# Side-chain replacements in a minibinder against bacterial 2-C-methyl-D-erythritol 2,4-cyclodiphosphate synthase

Target synthase: MAKEVRIGHSFDAHRFRRGRKLILGGVEIPHDKGLAGHSDADAVLHALINAILGAMAEGDIGTHFPDSDPAYKNIASTELLKKVLQIAARKGFKLVNVDVTLVTQQPKLSPHYLGMRKSVAKLCRVAENRISIKAATTEKLGWTGTGKGMAANALVLLSR

Starting minibinder: GGESEEDEEENKAKAAALRQQIRRTEAMIRALQRQGGNEENVMKILELIKELVQLHFQLLMVMP

Predicted complex (target, then binder):
């Protein structure tokens, strides 16, 4: 039985931007806007990366992958996740489970939950039942409710 | 008009207070995470995360 349990959490905000694809959990989602950012701005993976780093007390995504470093310009967030998972593995941590909630008015994400879940589970090399990805709205209130962007909330449990 | 400007300034003040409380809560979480993983620390972090989630939700609601 695992002796040490670590919990990590993140909350990230992402502005919508025309002319970008919407990539969430490593899956392209049909929509007329994507998310702004230095990388492909995958809000699911960014929240997950930050939560994993937090659980290990290893800072955040900006500490490891600064916007000022051209090596990470337009990089796929799946590559950033791989690097963070390598750090976790070197420290002896296993990913126990992941819970991600996206907050956005549009697009409707429920048709894509299974695809994102499968993609993230494959990336993390864990069973699908360790990954939960879902969305909620603020009922048209605030900046997420008026379609200016989306927020992502992630909770992860690590063990070693 | 004037009512809109007063509401915007009130929301700006609420957002500033929420951001400050978020920063304090996040700092407490980070300090506990640096102490390593044990059941007591995990439970304390969970209570702080519960508060943090509510603060973030409130912030989403006040910023247009």
């Amino acid at each position: 039985m695992a002796k040490e349990v670590r919990i990590g959490h993140s909350f990230d905000a992402h502005r919508f931007r025309r002319g970008r694809k919407l990539i969430l959990g490593g899956v392209e989602i049909p929509h007329d806007k994507g998310l702004a950012g230095h990388s492909d701005a995958d809000a699911v993976l960014h929240a997950l990366i930050n939560a994993i780093l937090g659980a290990m007390a290893e800072g955040d995504i900006g500490t490891h992958f600064p916007d000022s470093d051209p090596a990470y310009k337009n990089i796929a967030s799946t590559e950033l996740l791989k690097k963070v998972l390598q750090i976790a593995a070197r420290k002896g941590f296993k990913l126990v489970n992941v819970d991600v909630t996206l907050v956005t008015q549009q697009p409707k994400l429920s048709p894509h939950y299974l695809g994102m879940r499968k993609s993230v589970a494959k990336l993390c090399r864990v069973a699908e039942n360790r990954i939960s990805i879902k969305a909620a709205t603020t009922e048209k209130l605030g900046w997420t409710g008026t379609g200016k962007g989306m927020a992502a909330n992630a909770l992860v449990l690590l063990s070693r | 008009g004037g009512e809109s400007e007063e509401d915007e300034e009130e929301n700006k003040a609420k957002a500033a207070a929420l951001r400050q409380q978020i920063r304090r809560t996040e700092a407490m979480i980070r300090a506990l995470q640096r102490q390593g993983g044990n059941e007591e620390n995990v439970m304390k972090i969970l209570e702080l995360i519960k508060e943090l989630v509510q603060l973030h939700f409130q912030l989403l609601m006040v910023m247009p």

Structures and outcomes alike are computed rather than measured, each effect coming from a comparison of predicted interfaces.

## Design 1: p.Lys14Arg/p.His56Asn

With p.Lys14Arg/p.His56Asn, predicted binding is improved over the starting binder, and this design becomes the reference, the best so far and the basis for further replacements. Position 14, in helix 1, makes no lasting contact as either residue. In helix 2, Asn56 lies against target Phe11, as histidine did. Nearby, backbone hydrogen bonding to target Trp143 passes from binder Met63 to Leu60 and Pro64. This rearrangement may help, but neither replacement can be credited alone.

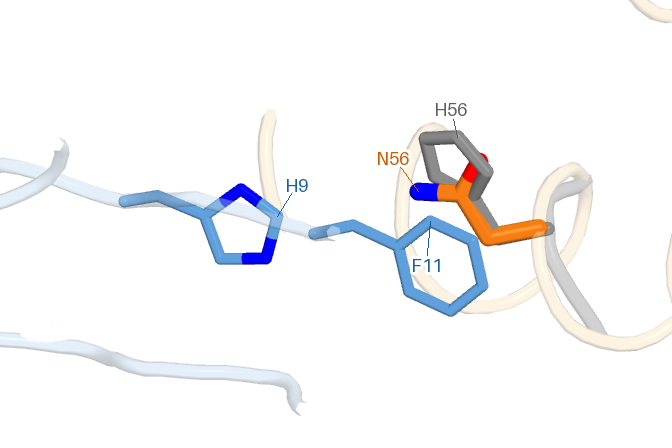
The p.His56Asn site, with the old side chain in gray, the new in orange, and target His9 and Phe11 in blue. The close-ups each come from a single predicted structure, whose polar contacts are dashed; the text follows the consensus of the predictions, so the two can differ.

## Design 2: p.Ile49Asn/p.Met61Val

The pair p.Ile49Asn/p.Met61Val is predicted to be strongly deleterious and is discarded. In the reference, binder Ile49 rests on target Ile7, His9 and Leu155, and binder Met61 on target Thr138 and Leu141. The variant cannot be placed reliably, so its contacts are unknown. An amide may be poorly suited to the largely nonpolar surroundings of position 49, and valine is both shorter than methionine and less favorable in a helix.

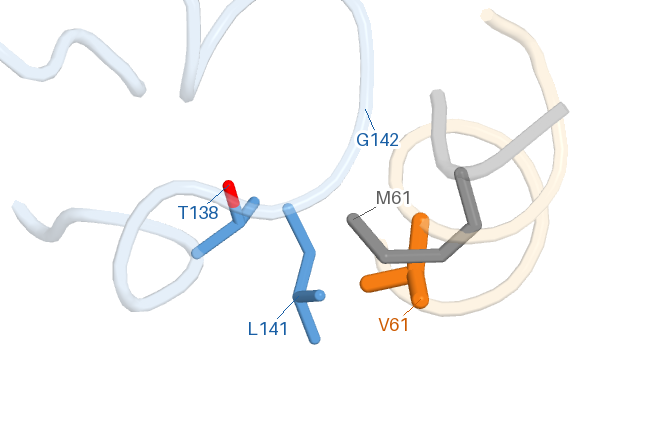
The p.Met61Val site beside target Thr138, Leu141 and Gly142.

## Design 3: p.Ile49Ala/p.Val53Phe/p.Met61Lys

After p.Ile49Ala/p.Val53Phe/p.Met61Lys, all in helix 2, the modelled interface improves, giving a new reference. Whereas Val53 only grazed target His9, Phe53 spreads across target Phe11, Thr101, Val103 and Asn153, a strand surface that plausibly suits a broad ring. The smaller Ala49 retains target His9 but releases Ile7 and Leu155. Lys61 preserves methionine's packing against target Thr138 and Leu141, presumably through its methylene groups, and adds a main-chain hydrogen bond with target Gly142. The individual contributions remain unresolved.

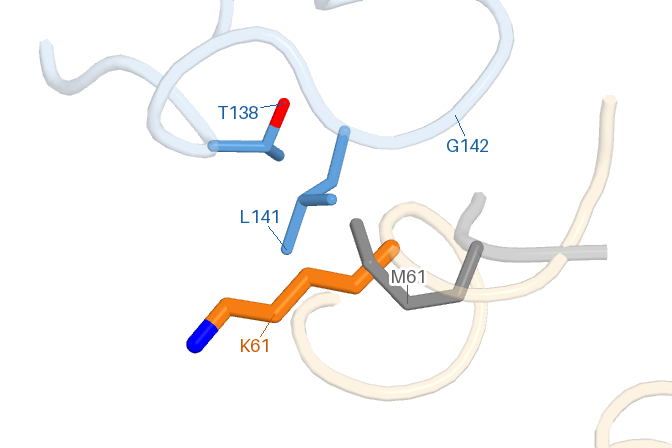
The p.Met61Lys site beside target Thr138, Leu141 and Gly142.

## Design 4: p.Ile45Leu/p.Asn56Val/p.Lys61Met

A binder carrying p.Ile45Leu/p.Asn56Val/p.Lys61Met is much less likely to bind, by the model, so design 3 remains the reference. Leu45 still meets target Ile7, and Val56 keeps target Phe11 while adding Asn153. Met61, however, holds only target Thr138, losing Leu141 and the Gly142 hydrogen bond. Binder Phe53 also separates from target Phe11, possibly because the branched valine one turn away disturbs its seating.

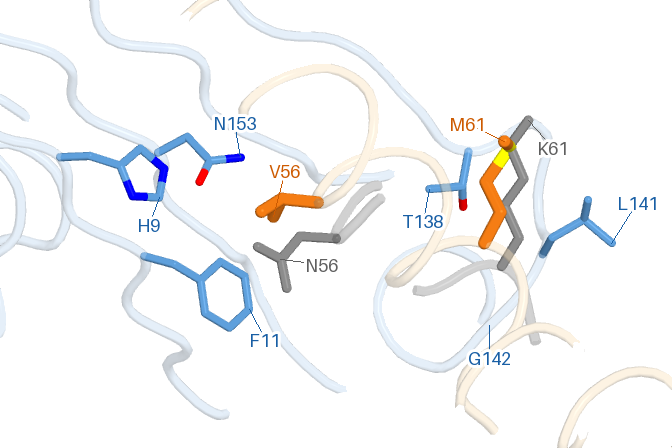
The p.Asn56Val/p.Lys61Met sites with target Phe11, Thr138, Leu141, Gly142 and Asn153.

## Design 5: p.Met28Gln/p.Val42Ala/p.Phe53Gly

With p.Met28Gln/p.Val42Ala/p.Phe53Gly, predicted binding is reduced, and the reference stands. Position 28, in helix 1, has no persistent contact before or after. Ala42 scarcely reaches target Val5 and Ile7, against which valine was seated. Gly53 gives up all the ring's contacts, and binder Leu60 loses target Thr144. The missing ring and glycine's tendency to loosen helices are likely contributors.

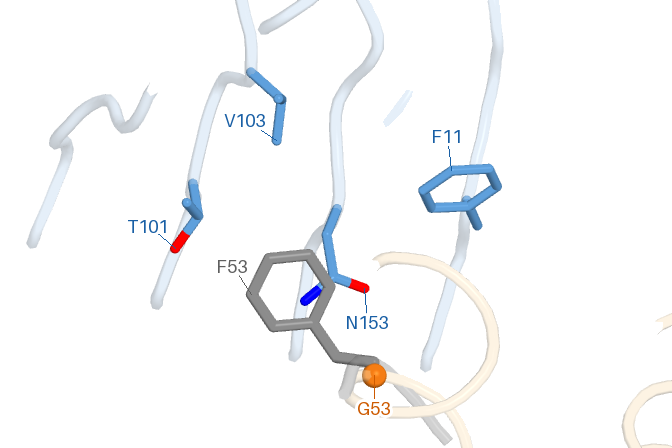
The p.Phe53Gly site facing target Phe11, Thr101, Val103 and Asn153.

## Design 6: p.Val42Arg/p.Phe53Thr

Under p.Val42Arg/p.Phe53Thr, the modelled interface deteriorates sharply, and neither replacement is kept. Arg42 brings a charge to a nonpolar patch, retaining target Val5 but losing Ile7. Thr53 touches and hydrogen-bonds to target Asn153, but lacks the ring's reach to Phe11, Thr101 and Val103. The new polar contact apparently fails to offset the combined loss of packing.

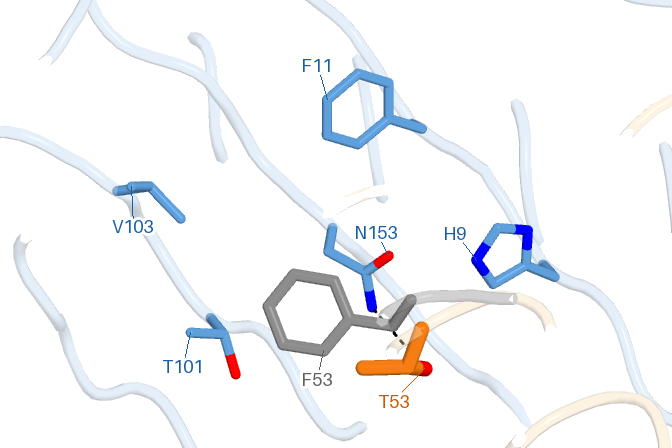
The p.Phe53Thr site facing target His9, Phe11, Thr101, Val103 and Asn153.

## Design 7: p.Phe53Tyr/p.Phe57Leu

The combination p.Phe53Tyr/p.Phe57Leu is predicted to be deleterious and is set aside. Tyr53 retains only target Asn153, suggesting that its hydroxyl is hard to accommodate where phenylalanine sat. One turn along helix 2, Phe57 spanned target Val103 and the loop residues Thr137 and Thr138, whereas Leu57 reaches only Val103. Binder Leu60 picks up target Thr138, apparently without compensating.

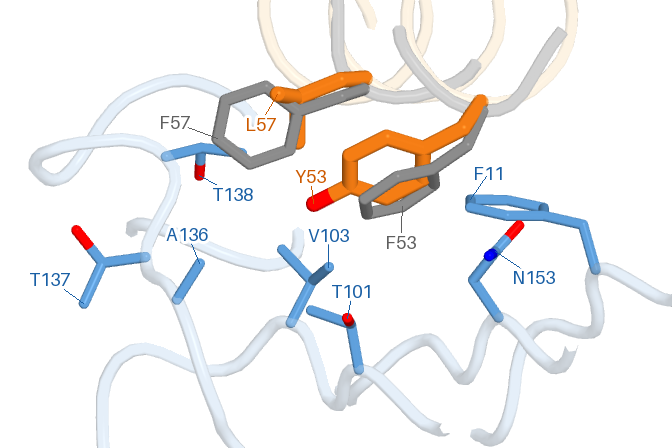
The p.Phe53Tyr/p.Phe57Leu sites with target Phe11, Val103, Thr137, Thr138 and Asn153.

## Design 8: p.Phe57Met/p.Pro64Ile

Introducing p.Phe57Met/p.Pro64Ile makes the design less likely to bind, by the model, and the reference is retained. Met57 contacts target Val103 but misses Thr137 and Thr138, while binder Phe53 loses target Phe11 and Val103. The ring at 57 may therefore also help position its neighbor. Terminal residue 64 only brushes target Trp143 and Lys148 in either form.

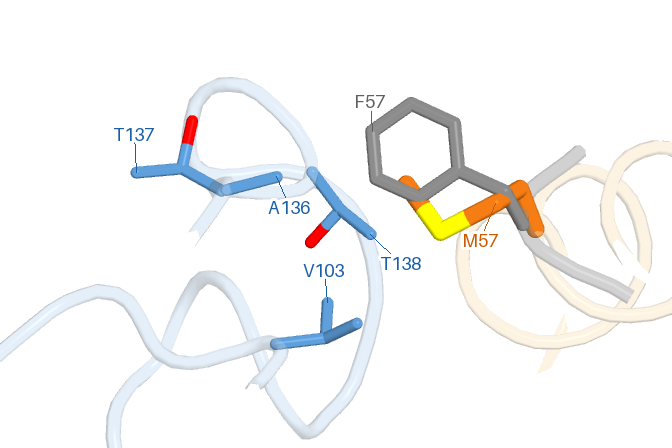
The p.Phe57Met site near target Val103, Ala136, Thr137 and Thr138.

## Design 9: p.Gln33Asn/p.Phe57Leu

For p.Gln33Asn/p.Phe57Leu, predicted binding is reduced, and the pair is dropped. In helix 1, Asn33 hydrogen-bonds to the backbone of target Ile7, which glutamine hardly touches in the reference. Leu57 again keeps target Val103 while losing Thr137 and Thr138. The recurring loss suggests that an aliphatic side chain bridges strand and loop less well than phenylalanine.

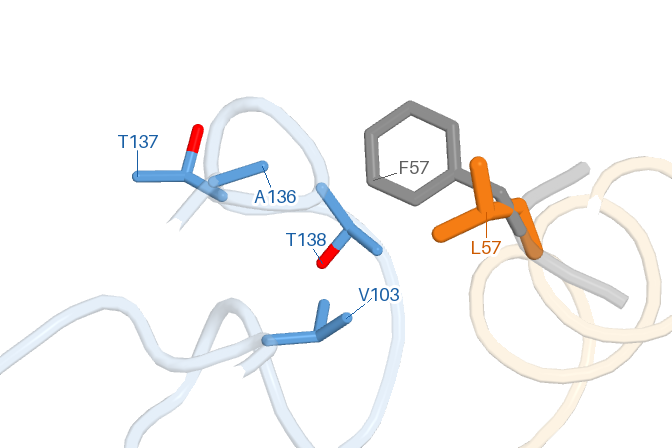
The p.Phe57Leu site near target Val103, Ala136, Thr137 and Thr138.

## Design 10: p.Phe57Arg/p.Leu60Val

With p.Phe57Arg/p.Leu60Val, the modelled interface deteriorates markedly, leaving the reference in place. Arg57 exchanges the ring's packing for a hydrogen bond to the backbone of target Thr137. The shorter Val60 keeps target Phe11, Trp143 and Thr144 and gains Thr138, but loses Val103 and Ala151. Binder Lys61 forms a salt bridge with target Glu139, yet these polar gains seem a poor substitute for nonpolar coverage.

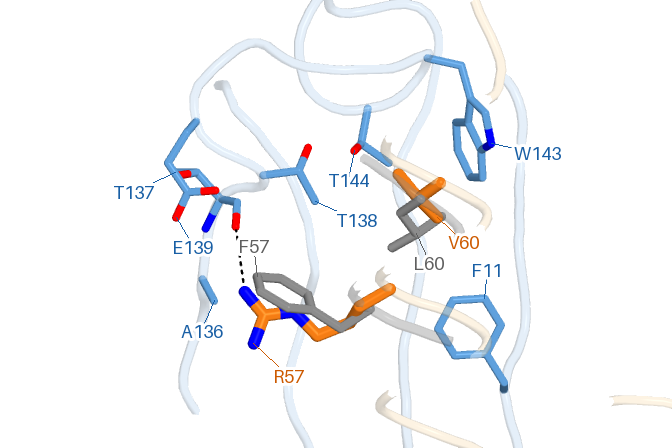
The p.Phe57Arg/p.Leu60Val sites with target Phe11, Thr137, Thr138, Glu139, Trp143 and Thr144.

## Design 11: p.Phe53Thr/p.Phe57Trp

Together, p.Phe53Thr/p.Phe57Trp are predicted to be highly deleterious and are not carried forward. Thr53 hydrogen-bonds to target His9 and Asn153 in place of the ring's packing. Trp57 keeps target Val103 and Thr138 and trades Thr137 for Ala136. The larger ring does not take over target Phe11 or Thr101, which may be part of the cost.

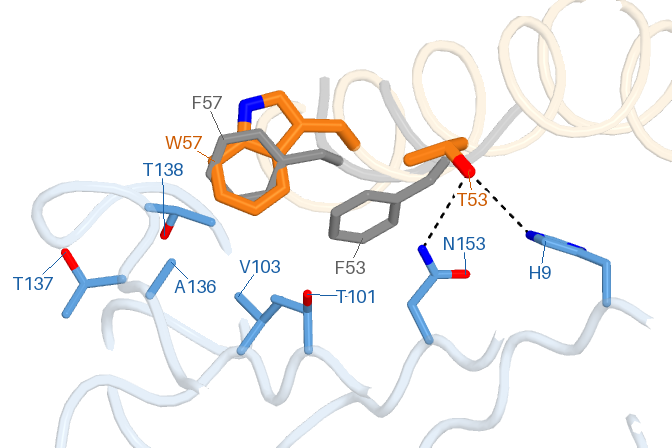
The p.Phe53Thr/p.Phe57Trp sites with target His9, Val103, Ala136, Thr138 and Asn153.

## Design 12: p.Phe53Thr/p.Gln54Lys

After p.Phe53Thr/p.Gln54Lys, predicted binding is greatly reduced, and design 3 stays the reference. Position 54 has no stable target contact as either residue. Thr53 engages only target Asn153, and binder Ile29 loses target His9. Removing the ring is the more evident explanation in this background, although an indirect effect of the added charge cannot be excluded.

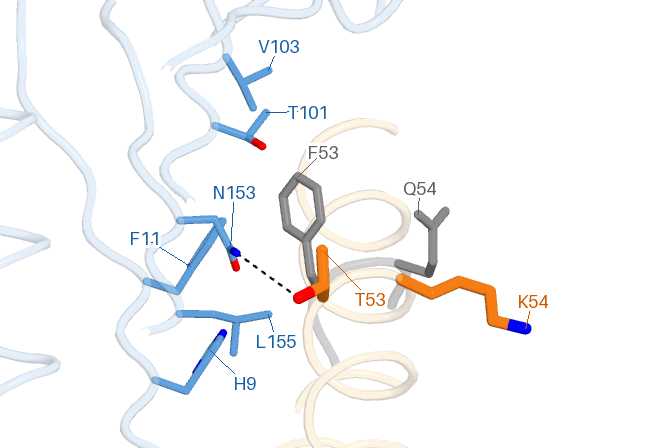
The p.Phe53Thr/p.Gln54Lys sites with target His9, Phe11, Thr101, Val103 and Asn153.

## Design 13: p.Val42Ala/p.Leu52Ala

The helix 2 pair p.Val42Ala/p.Leu52Ala is predicted to be beneficial and defines the new reference. Ala42 gives up close packing against target Val5 and Ile7, while position 52 remains in marginal contact with target His9. Binder Gln33 now rests against target Gly54 and hydrogen-bonds to its backbone. Small, helix-favoring alanines may let the binder settle differently, but that hydrogen bond also appears in rejected designs, so the contacts do not fully explain the gain.

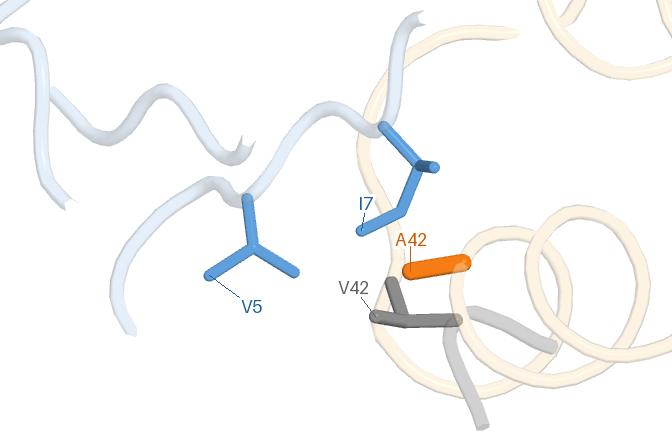
The p.Val42Ala site beside target Val5 and Ile7.

## Design 14: p.Glu26Asp/p.Phe53Thr

With p.Glu26Asp/p.Phe53Thr, predicted binding is essentially unchanged, and design 13 remains the reference. In helix 1, the shorter Asp26 loses glutamate's packing and hydrogen bond with target His9. Thr53 sheds most of the ring's packing but hydrogen-bonds to target His9 and Asn153. Those bonds also occur in design 11, so they do not explain this tolerance. The cost of threonine at 53 appears to depend on the surrounding sequence.

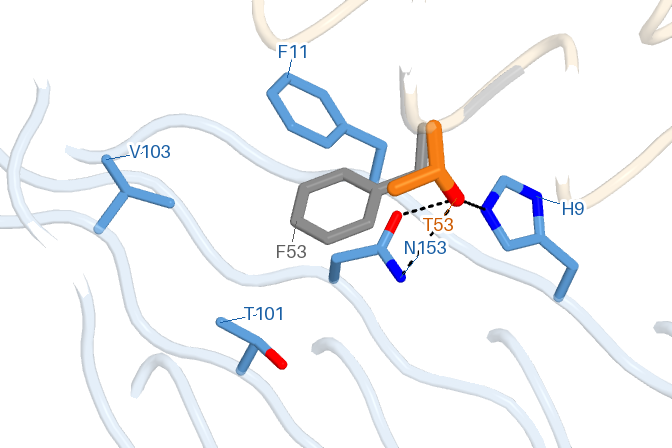
The p.Phe53Thr site among target His9, Phe11, Thr101, Val103 and Asn153.

## Design 15: p.Gly36Asp/p.Ile45Ser

The replacements p.Gly36Asp/p.Ile45Ser are predicted to be about neutral and are not adopted. Loop position 36 only skims target Arg6, and aspartate forms no salt bridge there. Ser45 still lies against target Ile7, while the backbones of binder Gln33 and Gln35 gain hydrogen bonds to target Arg6. These may balance the smaller nonpolar surface at 45.

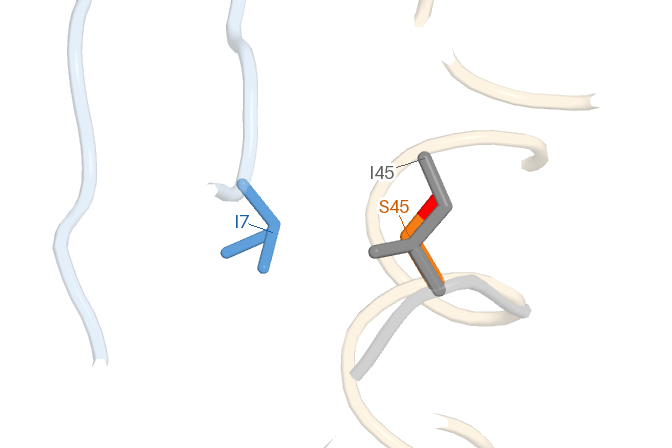
The p.Ile45Ser site beside target Ile7.

## Design 16: p.Asp7Glu/p.Glu47Ala

A binder with p.Asp7Glu/p.Glu47Ala is about as likely to bind, by the model, and the reference is kept. Neither position 7 in helix 1 nor position 47 in helix 2 engages the target steadily, before or after, which is consistent with the lack of effect.

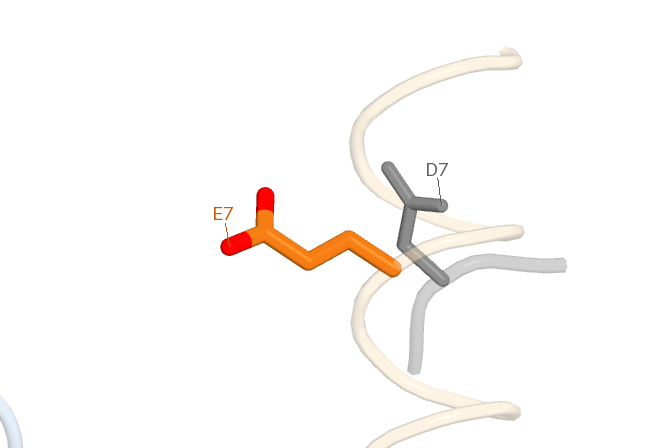
The p.Asp7Glu site, with no target residue close enough to be drawn.

## The combined replacements

The best design overall is design 13, which carries p.Lys14Arg/p.Val42Ala/p.Ile49Ala/p.Leu52Ala/p.Val53Phe/p.His56Asn/p.Met61Lys. Its predicted binding is greatly improved over the start, and its interface is modelled with confidence.

Final minibinder: GGESEEDEEENKARAAALRQQIRRTEAMIRALQRQGGNEENAMKILELAKEAFQLNFQLLKVMP

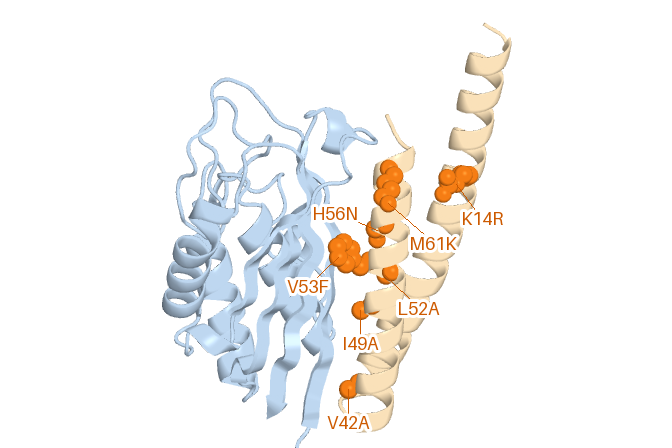
The final complex, with the target in pale blue, the binder in pale orange, and side chains that differ from the start as orange spheres.

## What the predictions favor

The predictions favor a nonpolar core on helix 2 that covers the target's strands and adjoining loop. Binder Phe53 lies across target Phe11, Thr101, Val103 and Asn153; binder Phe57 links target Val103 to Thr138; and binder Leu60 sits among target Phe11, Val103, Trp143, Thr144 and Ala151. Beside them, the preferred binder has Asn56 against target Phe11, the long side chain of Lys61 against target Thr138 and Leu141, and small alanines at 42, 49 and 52, although each was tested only in combination.

Binder Ile45 and Leu46 cover target Ile7 and Leu155, respectively, with serine tolerated at 45 in the pair tested. Hydrogen bonds complete the interface: binder Glu26 with target His9, binder Gln33 with the backbone of target Ile7 and Gly54, and the main chain of binder Gly37 and Met63 with target Val5 and Trp143, respectively.

The predictions disfavor designs that replace Phe57, shorten Leu60, or put arginine at 42 or asparagine at 49. They usually disfavor replacing Phe53 too, although threonine is tolerated in one background. Against this surface, an added hydrogen bond or salt bridge is seldom predicted to repay the loss of well-fitted aromatic packing.